Student: The target is a DUF4279 domain-containing protein from Gammaproteobacteria. Its site is a face of β-strands and the loops around it.

Target sequence: MNLATLTIRGSKEELEIAKAKIPPLPFRSWSCGDSIIASKTYQDFGCVYEIADTDTPIGLTISIEKFLNQLKEQSVNFNKSGLSAELSLGIGVGDDVQFIASLQFSLNTLELLLNCGISIEYSAYPVGEE

Starting minibinder, 64 residues: SERRYLIARVRDYFPGLTTQEIVNYVREQAKKRLEDAGIEVDEDSLPRAFLSILKEILRNGSLN

The two are predicted to dock like this:
């Protein structure tokens, strides 16, 4: 119930250079003009990496730091490449398994995010019973 | 519920769609699936078909 994805968007040339440095394959890639749904198309190039899908918030932050260290080891810097990069966190809250979720990002993780040029979007979703 | 979480996952994996666009698309696909199968669309069948389609989208990495 804890998902982390990285979405990278920008020019075709810079995106392909970055993808070649990132060890795992992206979950999805698109090109400008690709269909999203029947009547809507992408206006840019991009890809999405699945960083982790974990049972616990602590497991999520561990997986995030591991992925960010891989980016650092490969000298990936999205700011230098003119790419936008967003870490999206999807957190389920309000049920018997995870009534609340506490995410603690170390100073090291925050430094890795800043130096790679990655912004964060947090989304907390009520998963309690209807 | 699992439904809200799966919608959020689709939103993350298919940037460029709003939550409302995802819900509307999946609802229409669920109705079509039920009608094609000759199953009456009601308060039991529609939520189950909706959830099934969300899971397929995430498994296949495609909205088609």

How should I read the trials?

Tutor: All structures and binding outcomes here are computed, not measured. Each trial makes one or more swaps in the binder and is compared with the parent, the best design so far.

Student: What does trial 1, G61→A in helix 3, do?

Tutor: The modelled interaction is essentially unchanged, so the parent stays. Glycine only grazes target F27 and R28, and alanine's extra methyl does no more.

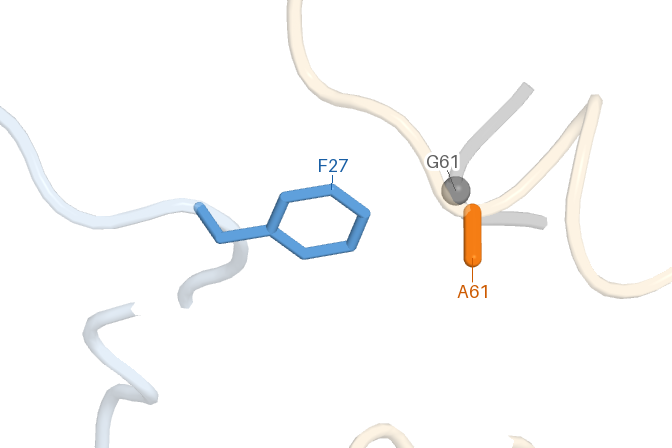
G61→A beside target F27, with the old residue gray, the new one orange and the target blue. The close-ups each come from a single predicted structure, whose polar contacts are dashed; some don't hold up in repeat predictions, and the text doesn't count them.

Student: Trial 2 pairs Y5→L in helix 1 with F14→Q in the following loop.

Tutor: The pair is predicted to destabilize the complex. The parent's rings rest against target M1 and R28, respectively. Losing that packing may matter, but the variant cannot be placed reliably, so its contacts are unknown.

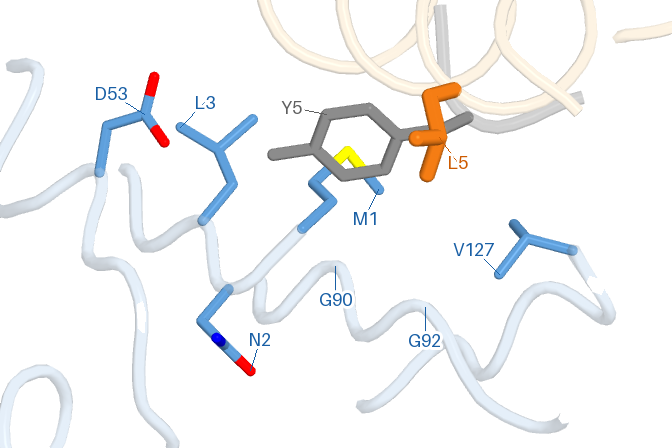
Y5→L near target M1, L3, D53 and V127.

Student: And trial 3, R4→Y and Y13→L, both in helix 1?

Tutor: The modelled interaction gets stronger, and this becomes the parent. Where arginine skimmed target P126, tyrosine's broad ring lies against P126 and E130. Leucine keeps the contacts with target F27 and R28 but gives up others, including a hydrogen bond to E50. Either swap could be responsible.

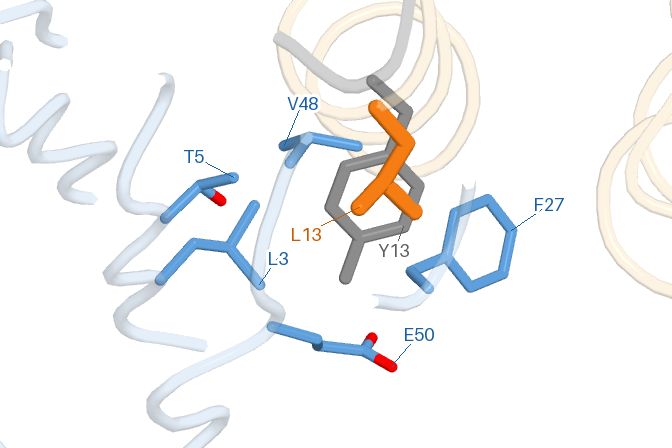
Y13→L among target L3, T5, F27 and E50.

Student: Trial 4 makes L63→E in the binder's tail.

Tutor: This is expected to be a stronger binder and is carried forward. Leucine lay against target I36 and I37. Glutamate instead runs along target F27 to S29, pairing backbones with F27 and hydrogen-bonding to S29, backbone included. A side chain that accepts hydrogen bonds probably helps fasten the tail to this strand.

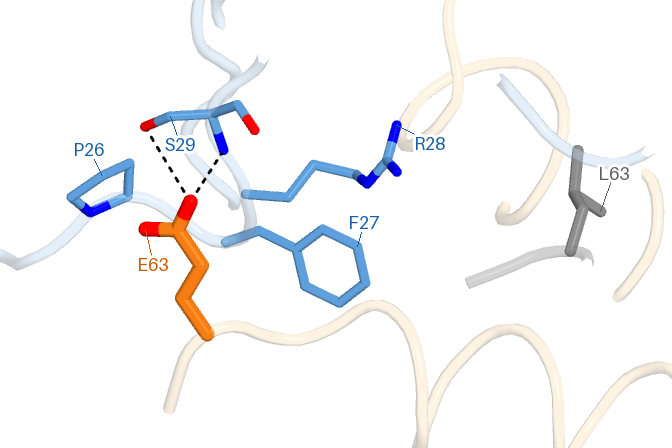
L63→E by target P26 to S29, with the old binder laid onto the new pose.

Student: What about trial 5, R9→I in helix 1 with S62→Y in the tail?

Tutor: By the model, it is less likely to bind. Isoleucine touches target M1 and L3 but cannot replace arginine's salt bridge to target E50. Binder residue 62 also leaves target F27 for I36 and I37. Both changes may contribute.

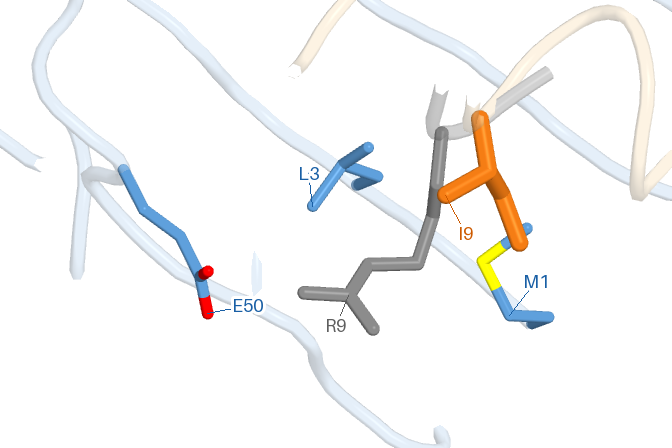
R9→I near target M1, L3 and E50.

Student: Trial 6 tries S62→M alone.

Tutor: The modelled interaction weakens. Serine sat against target F27, whereas methionine only brushes target I36 and I37. Both larger residues tried here lose that seat, suggesting that a small one suits the tail's path.

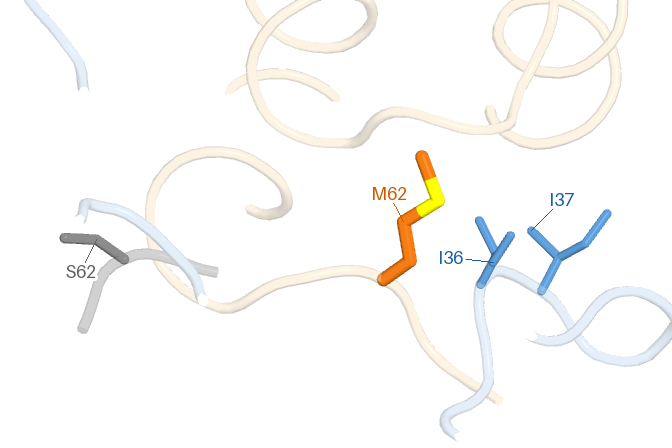
S62→M near target I36 and I37, with the old binder laid onto the new pose.

Student: How does trial 7, F14→L with E63→K, fare?

Tutor: It is predicted to destabilize the complex greatly. Leucine retains target R28 but loses F27 and I37. Lysine finds no lasting contact, and binder N64 loses its hydrogen bond to the backbone of target P26. The loosened tail is a plausible cause, though the swaps are not separated.

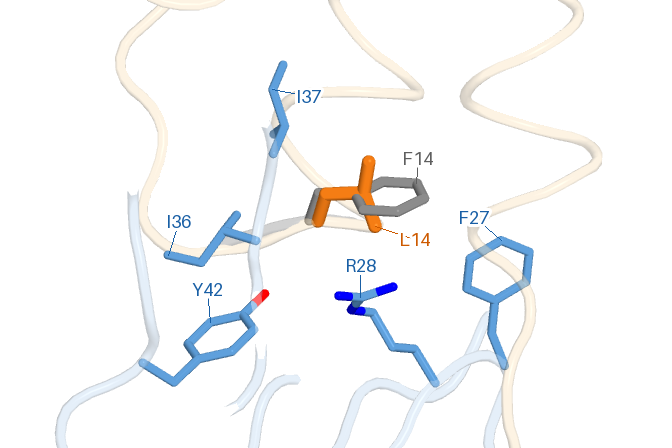
F14→L near target F27, R28 and I37.

Student: Trial 8 combines R11→L in helix 1 and E21→Y in helix 2.

Tutor: A much weaker binder is expected, with no dependable placement on the target. The parent's R11 forms a salt bridge with target E121, and its E21 another with target K40. Neutral side chains can form neither, but the blame cannot be assigned to one swap.

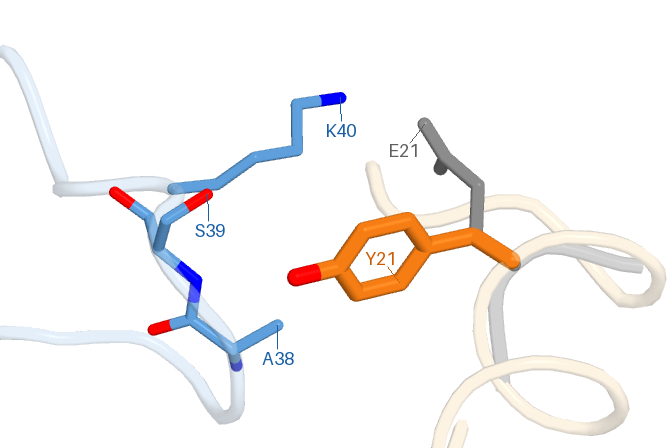
E21→Y near target A38, S39 and K40, with the variant laid onto the parent's pose.

Student: Trial 9 changes helix 1 with R3→K, A8→H and V10→K.

Tutor: The model makes this far less likely to bind and leaves its position uncertain. In the parent, A8 nestles against target Y125, while binder R3 and V10 hardly reach the target. Histidine might crowd alanine's spot, or lysine at 10 might disturb the binder's fold, but these are guesses.

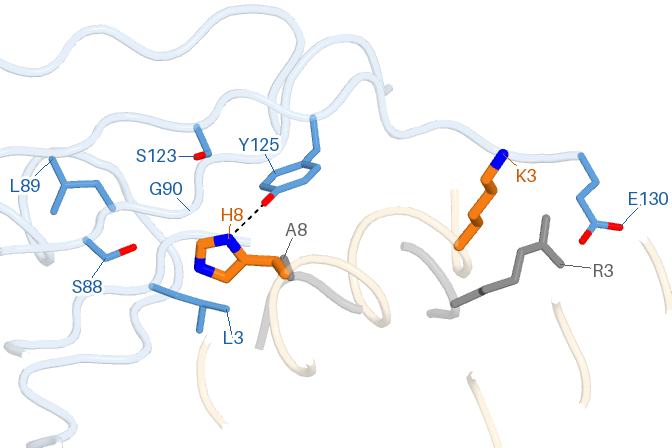
A8→H and R3→K with target L3, S88, Y125 and E130.

Student: What happens in trial 10, with D12→Q in helix 1 and F14→L?

Tutor: Together they are predicted to stabilize the complex, giving a new parent. Aspartate touched target T5 and sat near the like charge of target E121. Glutamine removes that likely repulsion and hydrogen-bonds to target S88 and the backbones of L3 and S88. Leucine again keeps only target R28, so position 12 seems the likelier source of the gain.

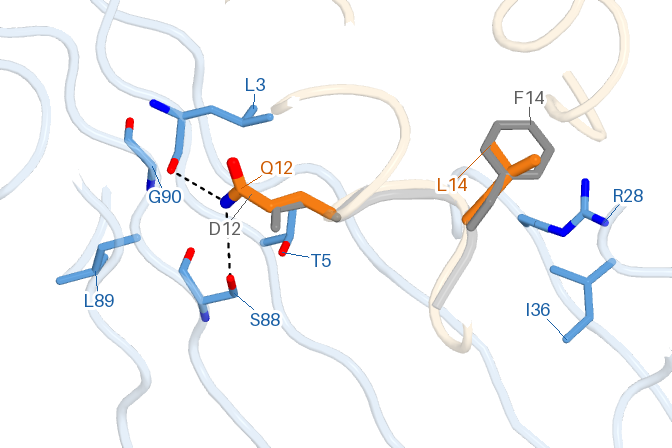
D12→Q and F14→L with target L3, T5, R28 and S88.

Student: Trial 11 brings Y4→V, Q12→L and E21→Y.

Tutor: The modelled interaction strengthens, and all three are kept. Binder residue 4 moves from target P126 to Y125 and V127. Leucine trades glutamine's hydrogen bonds for packing against target L3, T5 and S88. Tyrosine gives up the salt bridge to target K40 but still lies against it and reaches target I37. Better nonpolar coverage may outweigh the lost polar bonds.

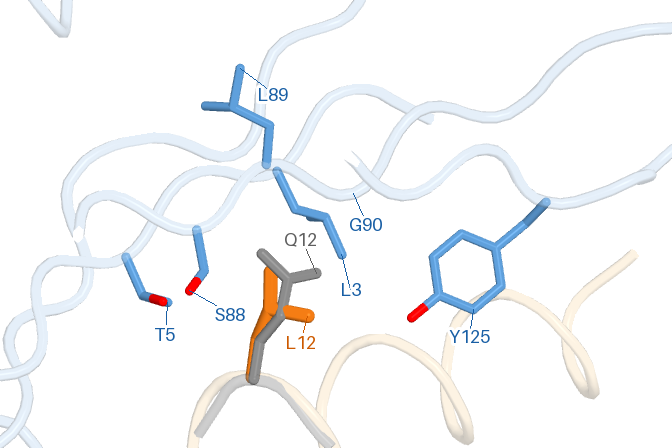
Q12→L among target L3, T5, S88 and Y125.

Student: And trial 12, G16→W in the loop after helix 1?

Tutor: That is expected to be a weaker binder. Tryptophan meets target I36 and Y42 where glycine made little contact, but binder P15 loses its backbone hydrogen bond to target Y42, and binder L17 leaves target K40. The loop may need glycine's small size or flexibility.

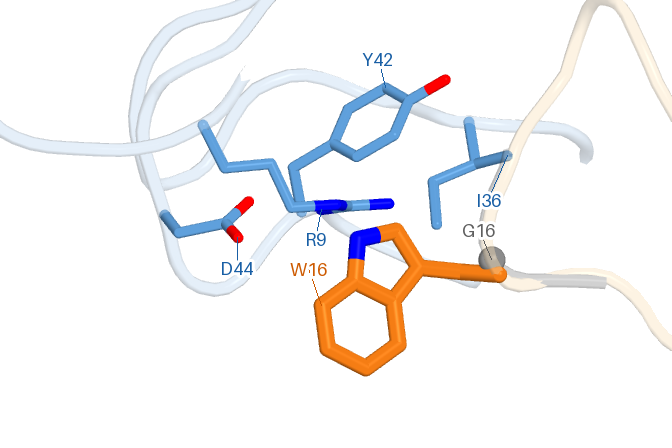
G16→W near target R9, I36, Y42 and D44.

Student: Trial 13 makes Y21→E and Y25→H in helix 2.

Tutor: The modelled interaction gets much weaker. Glutamate regains the salt bridge to target K40 but loses target I37. Histidine touches target I37 and A38, as tyrosine did. Its smaller, more polar ring may suit them less, though the contacts do not explain so large a drop.

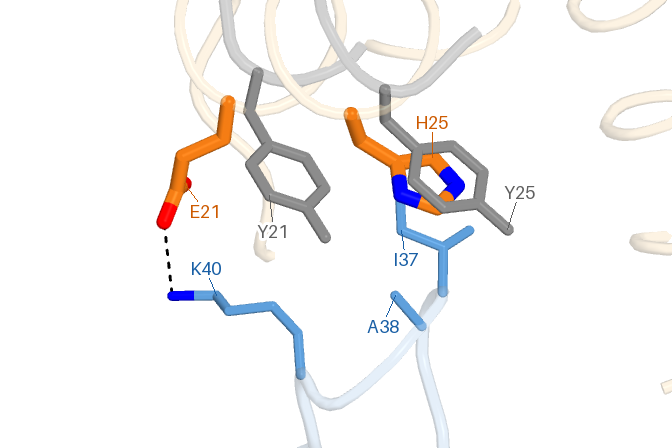
Y25→H and Y21→E beside target I37, A38 and K40.

Student: In trial 14, Y25→H comes with R9→Y.

Tutor: Binding is far less likely, by the model. Tyrosine at 9 exchanges the salt bridge to target E50 for contacts with M1, L3 and D53, histidine loses target A38, and the binder shifts on the site.

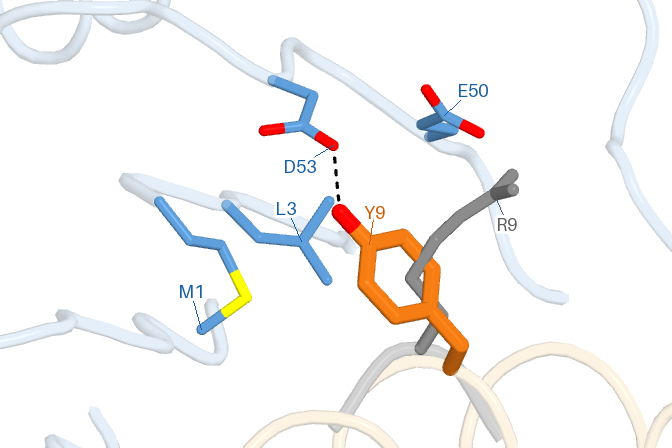
R9→Y with target M1, L3, E50 and D53.

Student: What does R9→Y do alone, in trial 15?

Tutor: It too is predicted to destabilize the complex severely, so this swap is enough by itself. Despite a new hydrogen bond to target D53, the bridge to target E50 goes and the binder again shifts. Together with the isoleucine variant, this suggests that the acidic patch prefers a positive partner.

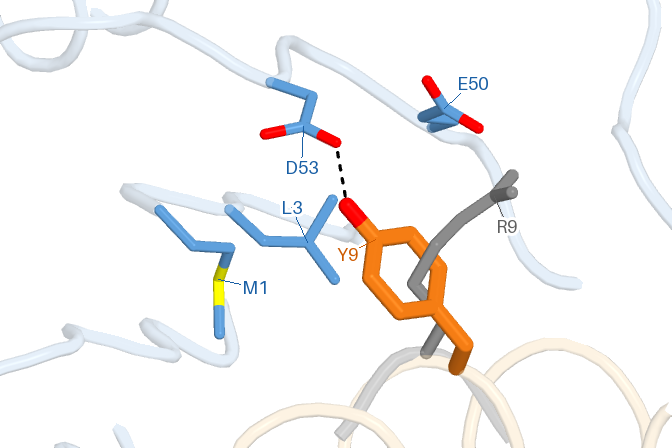
R9→Y alone, with target M1, L3, E50 and D53.

Student: Trial 16 pairs Y21→E with E63→K.

Tutor: Predicted binding is about level, and the parent stays. Glutamate again trades target I37 for the bridge to K40. Lysine sits near the like charge of target R28, yet this time pairs its backbone with target F27 and S29. Holding the strand may therefore matter more than the side chain. The result also casts suspicion on Y25→H in trial 13, without isolating it.

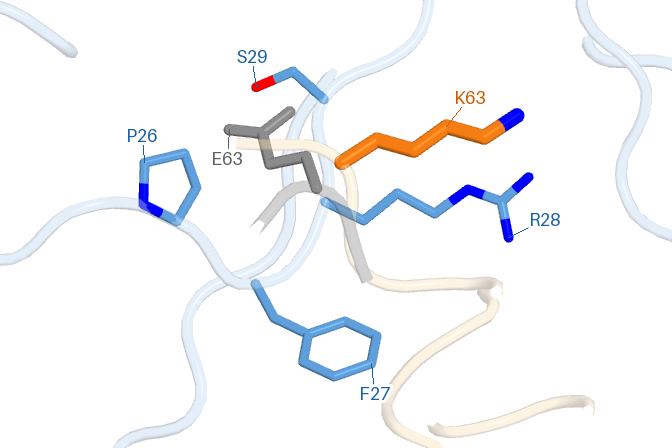
E63→K beside target P26, F27, R28 and S29.

Student: Trial 17 has S1→Q at the N-terminus, L13→M and L14→F.

Tutor: The expected result is a weaker binder. Serine lay against target V127 and E130, while glutamine scarcely reaches V127. Methionine keeps leucine's partners, target T5, F27 and E50, and phenylalanine adds target F27, I36 and I37. Extra contact does not ensure a gain, and the responsible swap is unclear.

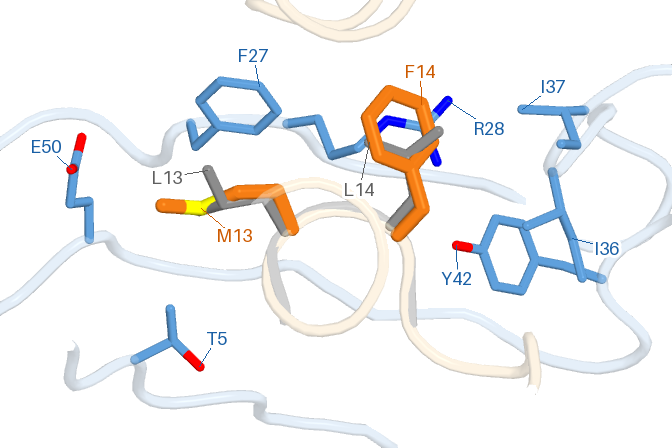
L13→M and L14→F with target T5, F27, R28, I37 and E50.

Student: Which design comes out best overall?

Tutor: The one from trial 11, which is expected to be a far stronger binder than the start. It carries R4→V, D12→L, Y13→L, F14→L, E21→Y and L63→E.

Final sequence: SERVYLIARVRLLLPGLTTQYIVNYVREQAKKRLEDAGIEVDEDSLPRAFLSILKEILRNGSEN

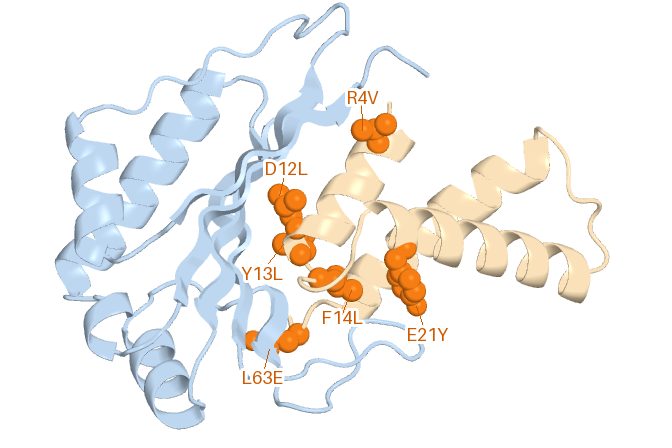
The final complex, with the target pale blue, the binder pale orange and side chains that differ from the start as orange spheres.

Student: So what does this target want from a binder?

Tutor: The predictions favor compact nonpolar side chains where helix 1 meets the strands: binder V4 and A8 by target Y125, and binder L12 and L13 over target L3, T5 and F27. Alongside them, binder Y5 hydrogen-bonds to target D53, and binder R9 and R11 pair with target E50 and E121.

They also favor binder P15 against target W30 and V48, glycine at 16, and binder L17, Y21 and Y25 covering the loop around target I37. The tail does best along target F27 to S29, with a small residue at 62 and glutamate at 63, though lysine can hold the backbone pairing in some settings.

The predictions disfavor replacing binder R9 or adding bulk at 16 or 62. Less certainly, because those swaps came in groups, they argue against an acid at 12, histidine at 25 and changes that release the tail.